Biochemist: One lysine stands out at this site, on a target strand within reach of both CDR2 and CDR3 of the starting nanobody. The target is Hcp, a type VI secretion tube protein from Acidobacteriota.

Target sequence: MAKPSVTTVTIDGNKFNAFAVNVALSTVSEVAGMPMMGSLSCNIQVSVDMHDNTNMPFSTLKTLFDLANVVTREKIKDIKVEFWQDDSQQDALCTYAFKGWISHWNTGSGDGANHTLTMSLQPTLDTKNYVDLRMSN

Starting nanobody: QVQLVESGGGLVQAEGSLRLSCLVSGDTFRRSALGWYRQAPGKQREFVARIQSNGNTYYADSVRGRFTISKDNSKKTLYLQMGSLQPEDTAVYYCRLDSLYYYWGQGTQVTVSS

Modelled complex:
């Protein structure tokens, strides 16, 4: 069995290791089971253990918060999510690269668990108003 | 188009110093992570140092305290100041720009004689 992979995220030239990353693409179906034009959505969620200063140093956390706390088009940044074959980070299993922004920022604590950060990353639309997300290895 | 060109490598005696430079073309310099990697013969390329777009720096344990990474945004140049060099530091040094893609330089040879 393959070992669990390490996932890194780079936002605006700030790289960190994520505790978890989920990437989901969905479309809405029309009547008769046809896909609805323009309904492609992308849901990218990134989770970070805030107690893990090695994988998310405070300097990086602060920079990302400042990016999330902006409401202009300057919020749009280069974003890369890399799923590695193993923790050596030599060979990517899968890479998602896109222009996008941090669209959701949630921190939480309780019940004796470590404090967590959950953020959502939203890819921008291309010139045809479709989600512009690219996958490669 | 992003291109990276390293310079400043050479032969130096142990305990000596060198400064590597990496000139980067293209518009992405300011908003990318930039780094130095090295590869000794027969070994995998290894991380040496990184400077993030916000200016924060990270070092491999083997070079911490001896090497300093820096950049000049106006000149689009990445630097590595290497001090207290040891024969184990002998390698080809590569600069890397990390944006939507990885961009690598061609490398510059550093040789540390005992």
């Amino acid at each position: 069995m393959a070992k669990p992979s390490v996932t890194t995220v780079t936002i605006d030239g700030n790289k960190f290791n994520a505790f978890a990353v989920n990437v989901a693409l969905s479309t809405v179906s029309e009547v008769a089971g046809m896909p609805m034009m323009g309904s492609l959505s992308c849901n990218i969620q990134v989770s970070v253990d805030m107690h893990d200063n090695t994988n998310m140093p405070f300097s990086t956390l602060k920079t990302l918060f400042d990016l999330a706390n902006v409401v202009t088009r300057e919020k749009i940044k280069d974003i890369k999510v890399e799923f590695w074959q193993d923790d050596s980070q030599q060979d990517a299993l899968c890479t998602y690269a896109f222009k996008g922004w941090i669209s959701h920022w949630n921190t939480g604590s309780g019940d004796g668990a470590n404090h967590t950060l959950t953020m959502s990353l939203q890819p921008t639309l291309d010139t045809k108003n479709y989600v512009d997300l690219r996958m490669s290895n | 188009q992003v291109q990276l060109v390293e310079s400043g490598g050479g032969l130096v005696q142990a305990e000596g110093s060198l400064r590597l430079s990496c000139l980067v073309s293209g518009d992405t310099f300011r908003r990318s992570a930039l780094g130095w990697y090295r590869q000794a013969p027969g070994k995998q390329r290894e991380f040496v140092a990184r400077i993030q777009s916000n200016g924060n720096t990270y070092y491999a344990d083997s070079v911490r305290g001896r090497f300093t990474i820096s950049k000049d945004n106006s000149k689009k140049t990445l630097y590595l100041q290497m001090g207290s060099l040891q024969p184990e530091d002998t390698a080809v040094y590569y600069c890397r720009l990390d944006s939507l893609y990885y961009y690598w330089g061609q490398g510059t040879q550093v040789t540390v004689s005992s």

Structural biologist: That is the target's Lys15, numbering sequentially along each chain rather than by an antibody scheme. All structures and binding changes here come from a model's assessment of each interface, not from measurement. Each trial mutates the template, the best nanobody so far.

Biochemist: The first trial changes alanine 33 to arginine and aspartate 98 to glutamate. Ala33 rests on the target's Gly13, and Asp98 forms salt bridges with its Lys15 and Lys80. What happens?

Structural biologist: The pair is predicted to destabilize the complex severely, leaving no reliable pose. Arginine may bring positive charge too near Lys15, or the longer glutamate may overshoot the lysines.

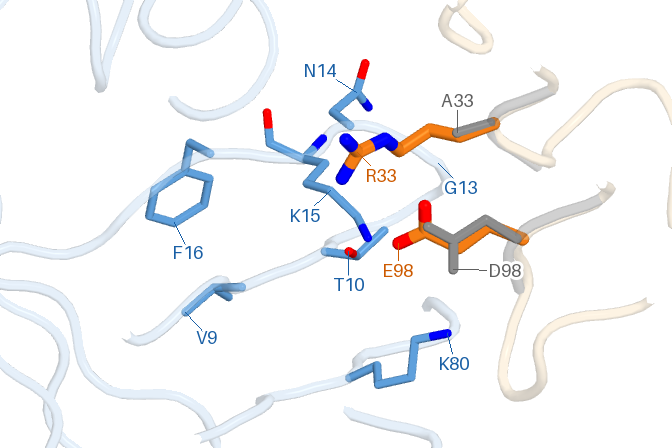
Alanine 33 to arginine and aspartate 98 to glutamate, overlaid on the template's pose near target Gly13, Lys15 and Lys80, with old side chains gray, new ones orange and target residues blue. In every panel, a dashed line is a polar contact in that particular model; the discussion ignores those that don't recur across predictions.

Biochemist: What about aspartate 98 to asparagine, with tyrosine 101 to histidine? Tyr101 only grazes the target's Lys80.

Structural biologist: That ranks far lower, with no dependable placement. Losing the negative charge between the lysines is a plausible cause, though histidine may contribute.

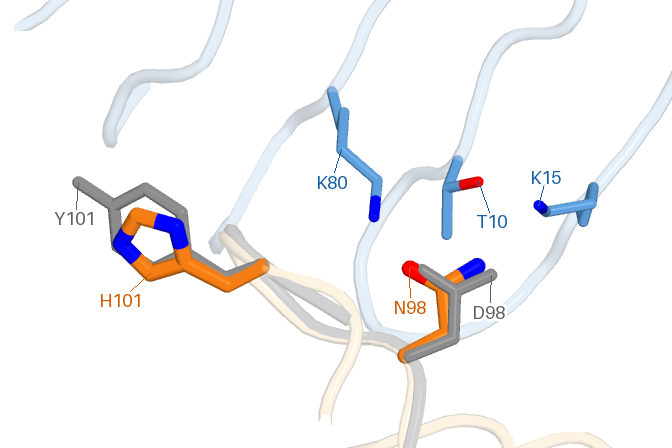
Aspartate 98 to asparagine and tyrosine 101 to histidine, overlaid on the template's pose near target Lys15 and Lys80.

Biochemist: And tyrosine 102 to tryptophan? This CDR3 tyrosine hydrogen-bonds to the target's Lys15 and Glu82 and lies against the glutamate.

Structural biologist: It comes out far behind in the prediction, and the pose is uncertain. Tryptophan is bulkier and lacks the hydroxyl, which can both donate and accept hydrogen bonds and probably suits these oppositely charged partners.

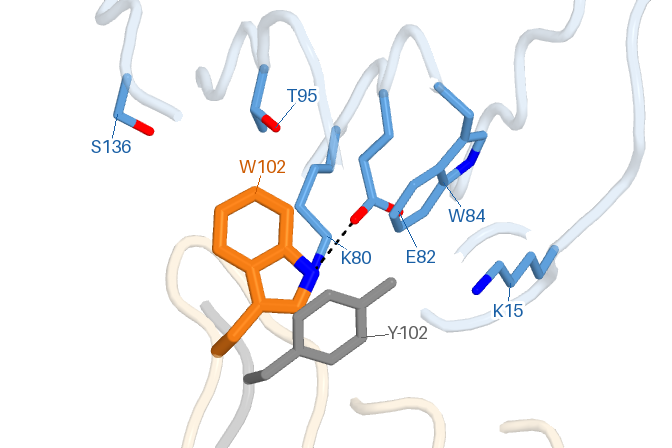
Tyrosine 102 to tryptophan, with target Lys15, Glu82 and Trp84.

Biochemist: In CDR2, take serine 53 to isoleucine and tyrosine 58 to leucine. Ser53 nestles against the target's Gly13, hydrogen-bonding to Asn14 and the backbone of Asp12 and Gly13. Tyr58 touches the target's Pro57 and bonds to its Thr60.

Structural biologist: The variant scores far below the template, without a trustworthy pose. Both mutations remove hydroxyls, and isoleucine may also crowd the target loop.

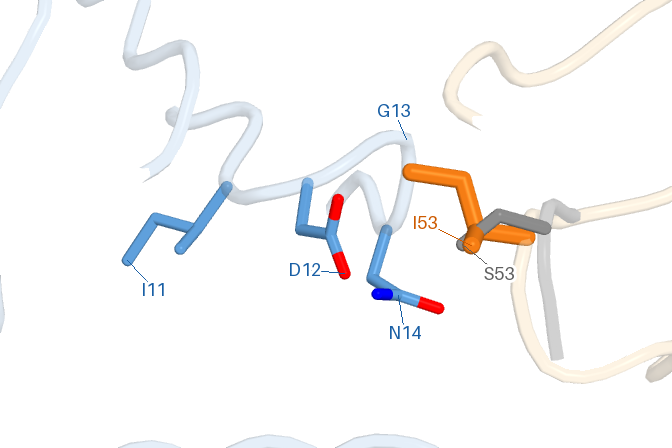
Serine 53 to isoleucine, overlaid on the template's pose beside target Asp12, Gly13 and Asn14.

Biochemist: How does asparagine 54 to leucine fare? Asn54 hydrogen-bonds to Thr63 on a target helix.

Structural biologist: It is predicted to be very damaging, and no clear binding mode emerges. Leucine is similar in size but cannot make that bond, so polarity seems to matter.

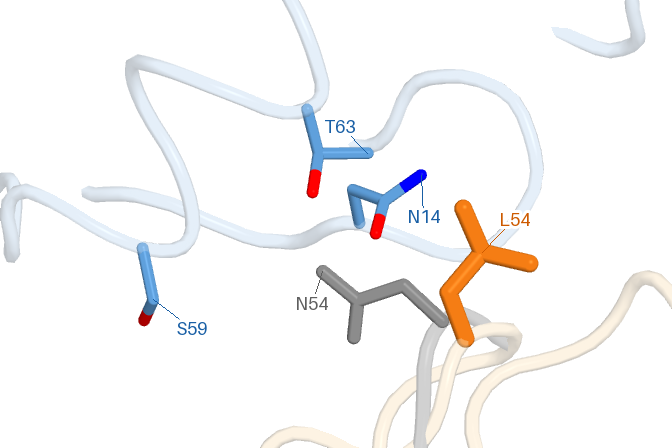
Asparagine 54 to leucine, with target Asn14, Ser59 and Thr63.

Biochemist: Now serine 99 to leucine and leucine 100 to phenylalanine, in CDR3. Ser99's backbone bonds to the target's Lys80, while Leu100 lies against its Asp78, Ala97 and Phe98.

Structural biologist: Together they rank much lower, and the model cannot settle on a pose. Either larger side chain might keep the loop from seating on the target's strands.

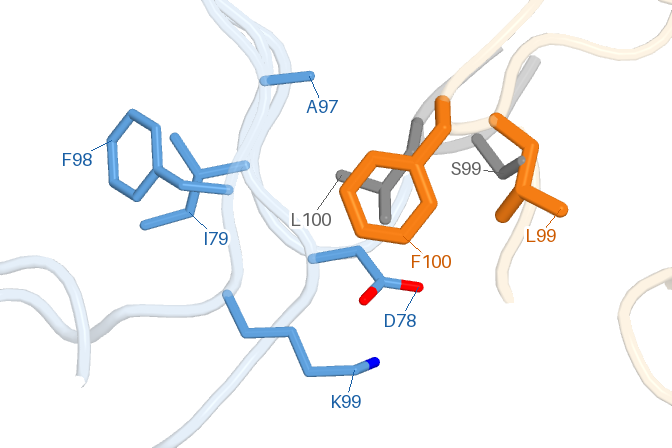
Serine 99 to leucine and leucine 100 to phenylalanine, with target Asp78, Ala97 and Phe98.

Biochemist: What of serine 32 to methionine? This CDR1 serine just brushes the target's Gly13.

Structural biologist: The prediction puts it far behind, with no credible pose. So faint a contact doesn't explain that; perhaps methionine reshapes CDR1.

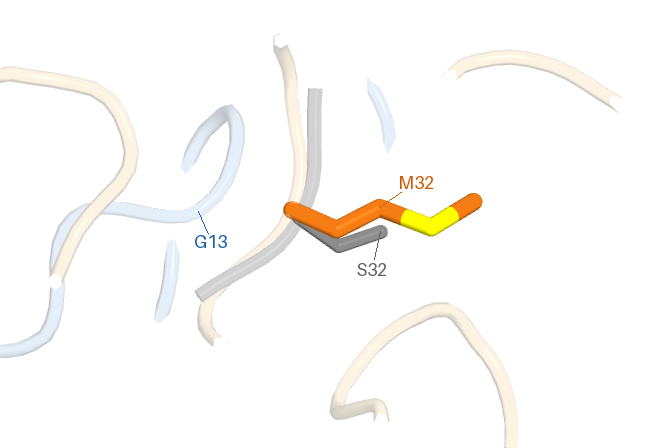
Serine 32 to methionine, beside target Gly13.

Biochemist: Suppose we take serine 53 to lysine alone, where the serine bonds to the target loop at Asp12.

Structural biologist: That is predicted to destabilize the complex greatly, and placement is unreliable. Despite the nearby acid, a long side chain probably cannot reproduce serine's close fit.

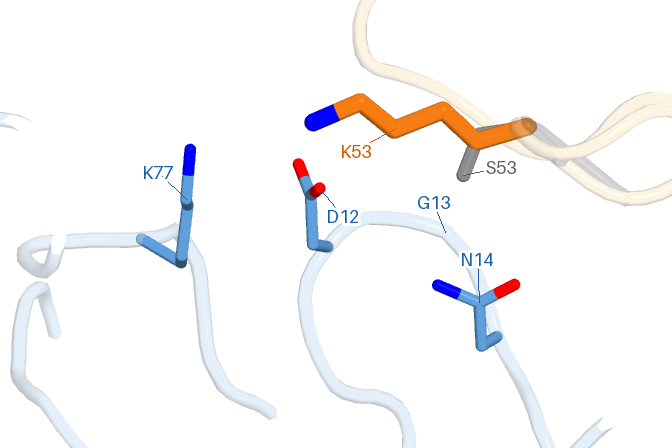
Serine 53 to lysine, overlaid on the template's pose near target Asp12, Gly13, Asn14 and Lys77.

Biochemist: And serine 99 to aspartate? Its bond to the target's Lys80 uses the backbone.

Structural biologist: It scores far below the template and yields no firm pose. Aspartate could in principle keep that bond, but the target's Asp78 may repel it. With the earlier leucine, this hints at a preference for a small, neutral residue.

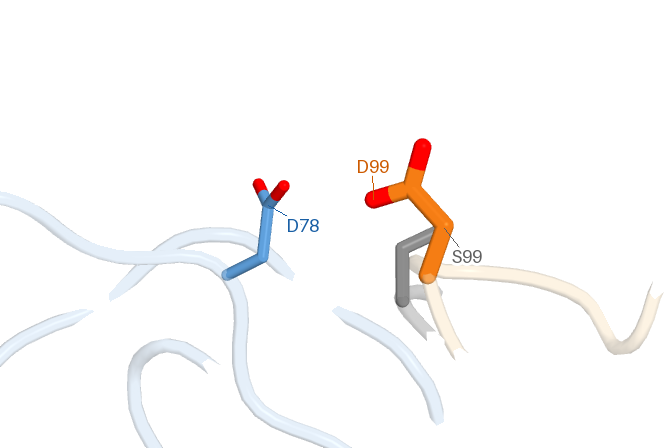
Serine 99 to aspartate, beside target Asp78.

Biochemist: Consider asparagine 56 to proline with leucine 100 to arginine. Asn56 hydrogen-bonds to the target's Ser59, and Leu100 covers the patch around its Ala97.

Structural biologist: The combination is predicted to be highly damaging, its pose unresolved. Proline could distort CDR2, or arginine could sit poorly on a partly nonpolar patch.

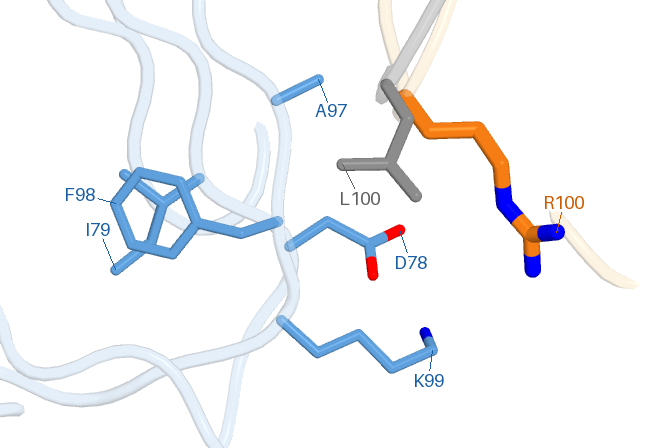
Leucine 100 to arginine, overlaid on the template's pose near target Asp78, Ala97, Phe98 and Lys99.

Biochemist: What about arginine 31 to tyrosine and alanine 33 to isoleucine? Arg31 forms a salt bridge with the target's Asp12 but sits near its positive Lys77. Ala33 touches only Gly13.

Structural biologist: This pair comes out ahead in the prediction and becomes the template. Tyr31 makes a backbone-to-backbone hydrogen bond with Gly13, and Ile33 reaches both Gly13 and Lys15. The salt bridge goes, as do the binder's Gln52 bond to Thr60 and its Tyr58 packing on Pro57. Relieved repulsion or fuller packing may outweigh those losses, but neither mutation can be credited separately.

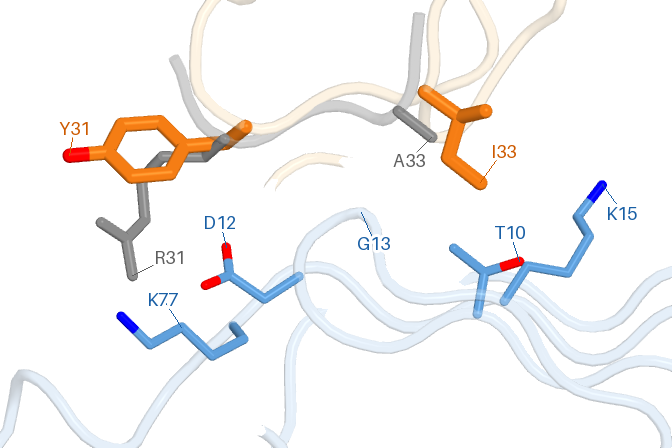
Arginine 31 to tyrosine and alanine 33 to isoleucine, with target Asp12, Gly13, Lys15 and Lys77.

Biochemist: On that template, take serine 53 to threonine and tyrosine 58 to valine. Ser53 still bonds to the target from Asp12 through Asn14, while Tyr58 now only skims its Lys15, Pro57 and Thr60.

Structural biologist: That ranks far lower. Thr53 keeps its packing and backbone-to-backbone bond with Gly13 but loses serine's other hydrogen bonds, and Val58 rests on Pro57. The binder's Arg50 gains contact with Lys15 and its Asn56 trades Thr60 for the backbone of Ser59, while Tyr31 lets go of Gly13 and Leu100 of Asp78. Threonine's extra methyl may shift the fit, though valine could too.

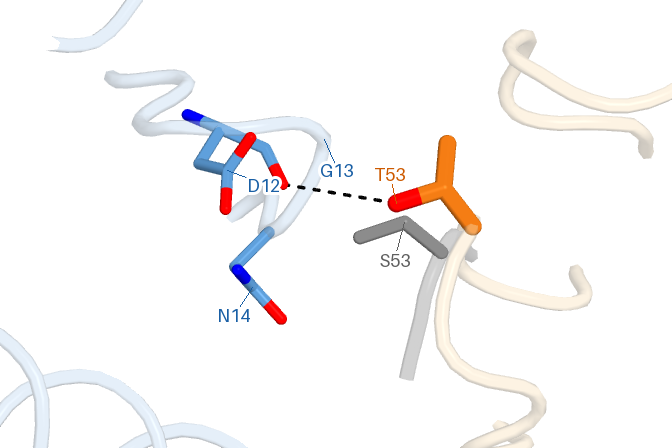
Serine 53 to threonine, with target Asp12, Gly13 and Asn14.

Biochemist: How about glutamine 52 to tyrosine? Gln52 lies along the target's Asn14 and Lys15, bonding to the lysine's backbone.

Structural biologist: It is predicted to destabilize the complex sharply, with no convincing pose. A rigid ring probably cannot follow the strand as the flexible amide side chain does.

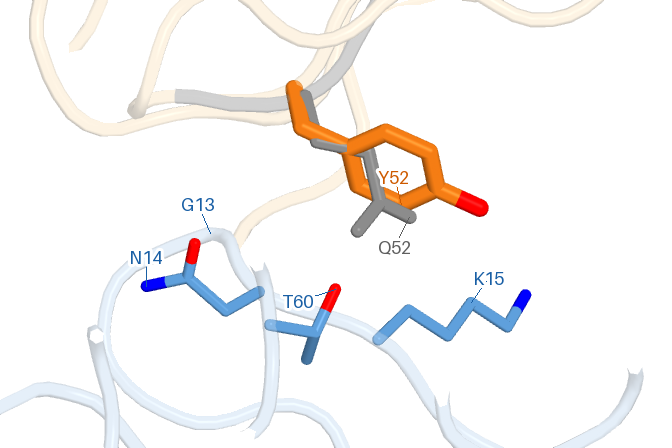
Glutamine 52 to tyrosine, with target Gly13, Asn14, Lys15 and Thr60.

Biochemist: And serine 53 to glycine with leucine 100 to phenylalanine? Ser53 holds the target's Gly13 loop, and Leu100 now touches its Asp78 and Ala97.

Structural biologist: The variant scores far below the template, and its placement is doubtful. Glycine gives up the hydroxyl, so smallness alone may not suffice, but phenylalanine could equally be responsible.

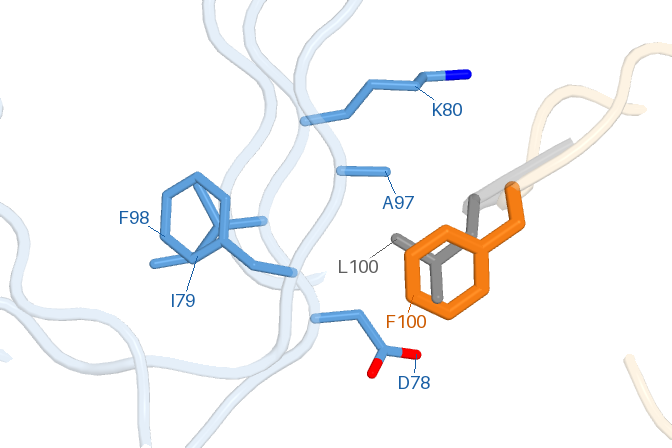
Leucine 100 to phenylalanine, with target Asp78, Lys80 and Ala97.

Biochemist: What if leucine 100 to phenylalanine comes with isoleucine 33 to serine, where isoleucine covers the target's Gly13 and Lys15?

Structural biologist: That falls far behind in the prediction, without a secure pose. Serine offers less nonpolar surface. Phe100 has ranked lower in every pairing, which casts suspicion on it without isolating it.

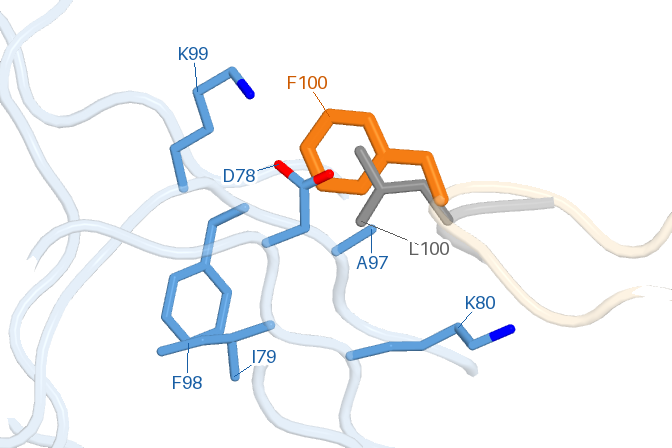
Leucine 100 to phenylalanine, with target Asp78, Ala97, Phe98 and Lys99.

Biochemist: Does asparagine 54 to histidine suit the target's Thr63, the asparagine's hydrogen-bond partner?

Structural biologist: It ranks much lower, and the pose is indeterminate. Histidine is polar, so taken with leucine, this suggests that the amide's particular shape and bonding geometry matter.

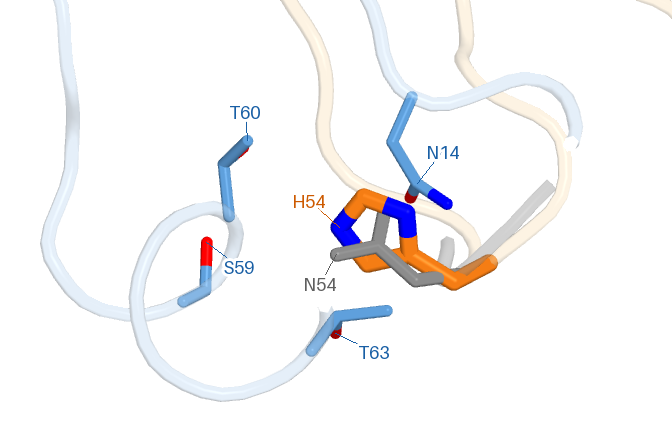
Asparagine 54 to histidine, with target Asn14, Ser59, Thr60 and Thr63.

Biochemist: And asparagine 56 to tyrosine? In this template, Asn56 hydrogen-bonds to the target's Ser59 and Thr60.

Structural biologist: That is predicted to be advantageous and is carried forward. Tyr56 gives up those bonds and lies against the target's Pro57. Aromatic rings pack well on proline, which probably repays the loss, and tyrosine does not constrain the backbone as the earlier proline would.

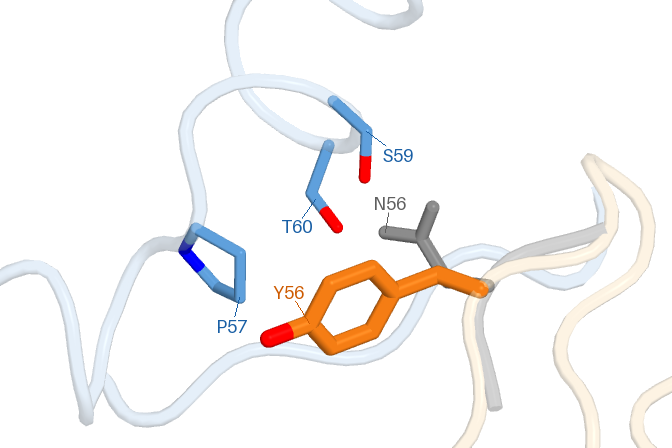
Asparagine 56 to tyrosine, with target Pro57, Ser59 and Thr60.

Biochemist: Which design leads overall?

Structural biologist: The one combining arginine 31 to tyrosine, alanine 33 to isoleucine and asparagine 56 to tyrosine. It ranks higher than the start, though its predicted interface is only moderately confident.

Final nanobody: QVQLVESGGGLVQAEGSLRLSCLVSGDTFRYSILGWYRQAPGKQREFVARIQSNGYTYYADSVRGRFTISKDNSKKTLYLQMGSLQPEDTAVYYCRLDSLYYYWGQGTQVTVSS

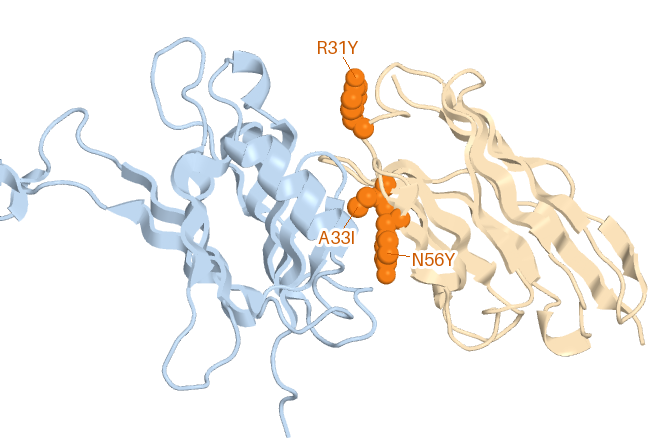
The whole final complex, with the target pale blue, the binder pale orange and the side chains that differ from the start as orange spheres.

Biochemist: So what does this target want from a binder?

Structural biologist: The predictions favor a close-fitting polar core. In CDR2, that means Gln52 along the target's Lys15 backbone, small, hydroxyl-bearing Ser53 at its Gly13 loop, and the Asn54 amide at its Thr63. In CDR3, they favor acidic Asp98 between the target's Lys15 and Lys80, small, neutral Ser99, aliphatic Leu100 on its Ala97, and Tyr102 bridging its Lys15 and Glu82.

Around that core, they favor Tyr31 and Ile33 together by the target's Gly13, and an aromatic ring at binder position 56 against its Pro57. They disfavor added bulk at binder positions 32, 52, 53 and 102, leucine or histidine at 54, and negative charge at 99. Changing Tyr58, Asp98 or Leu100 also looks risky, though that evidence comes only from paired mutations.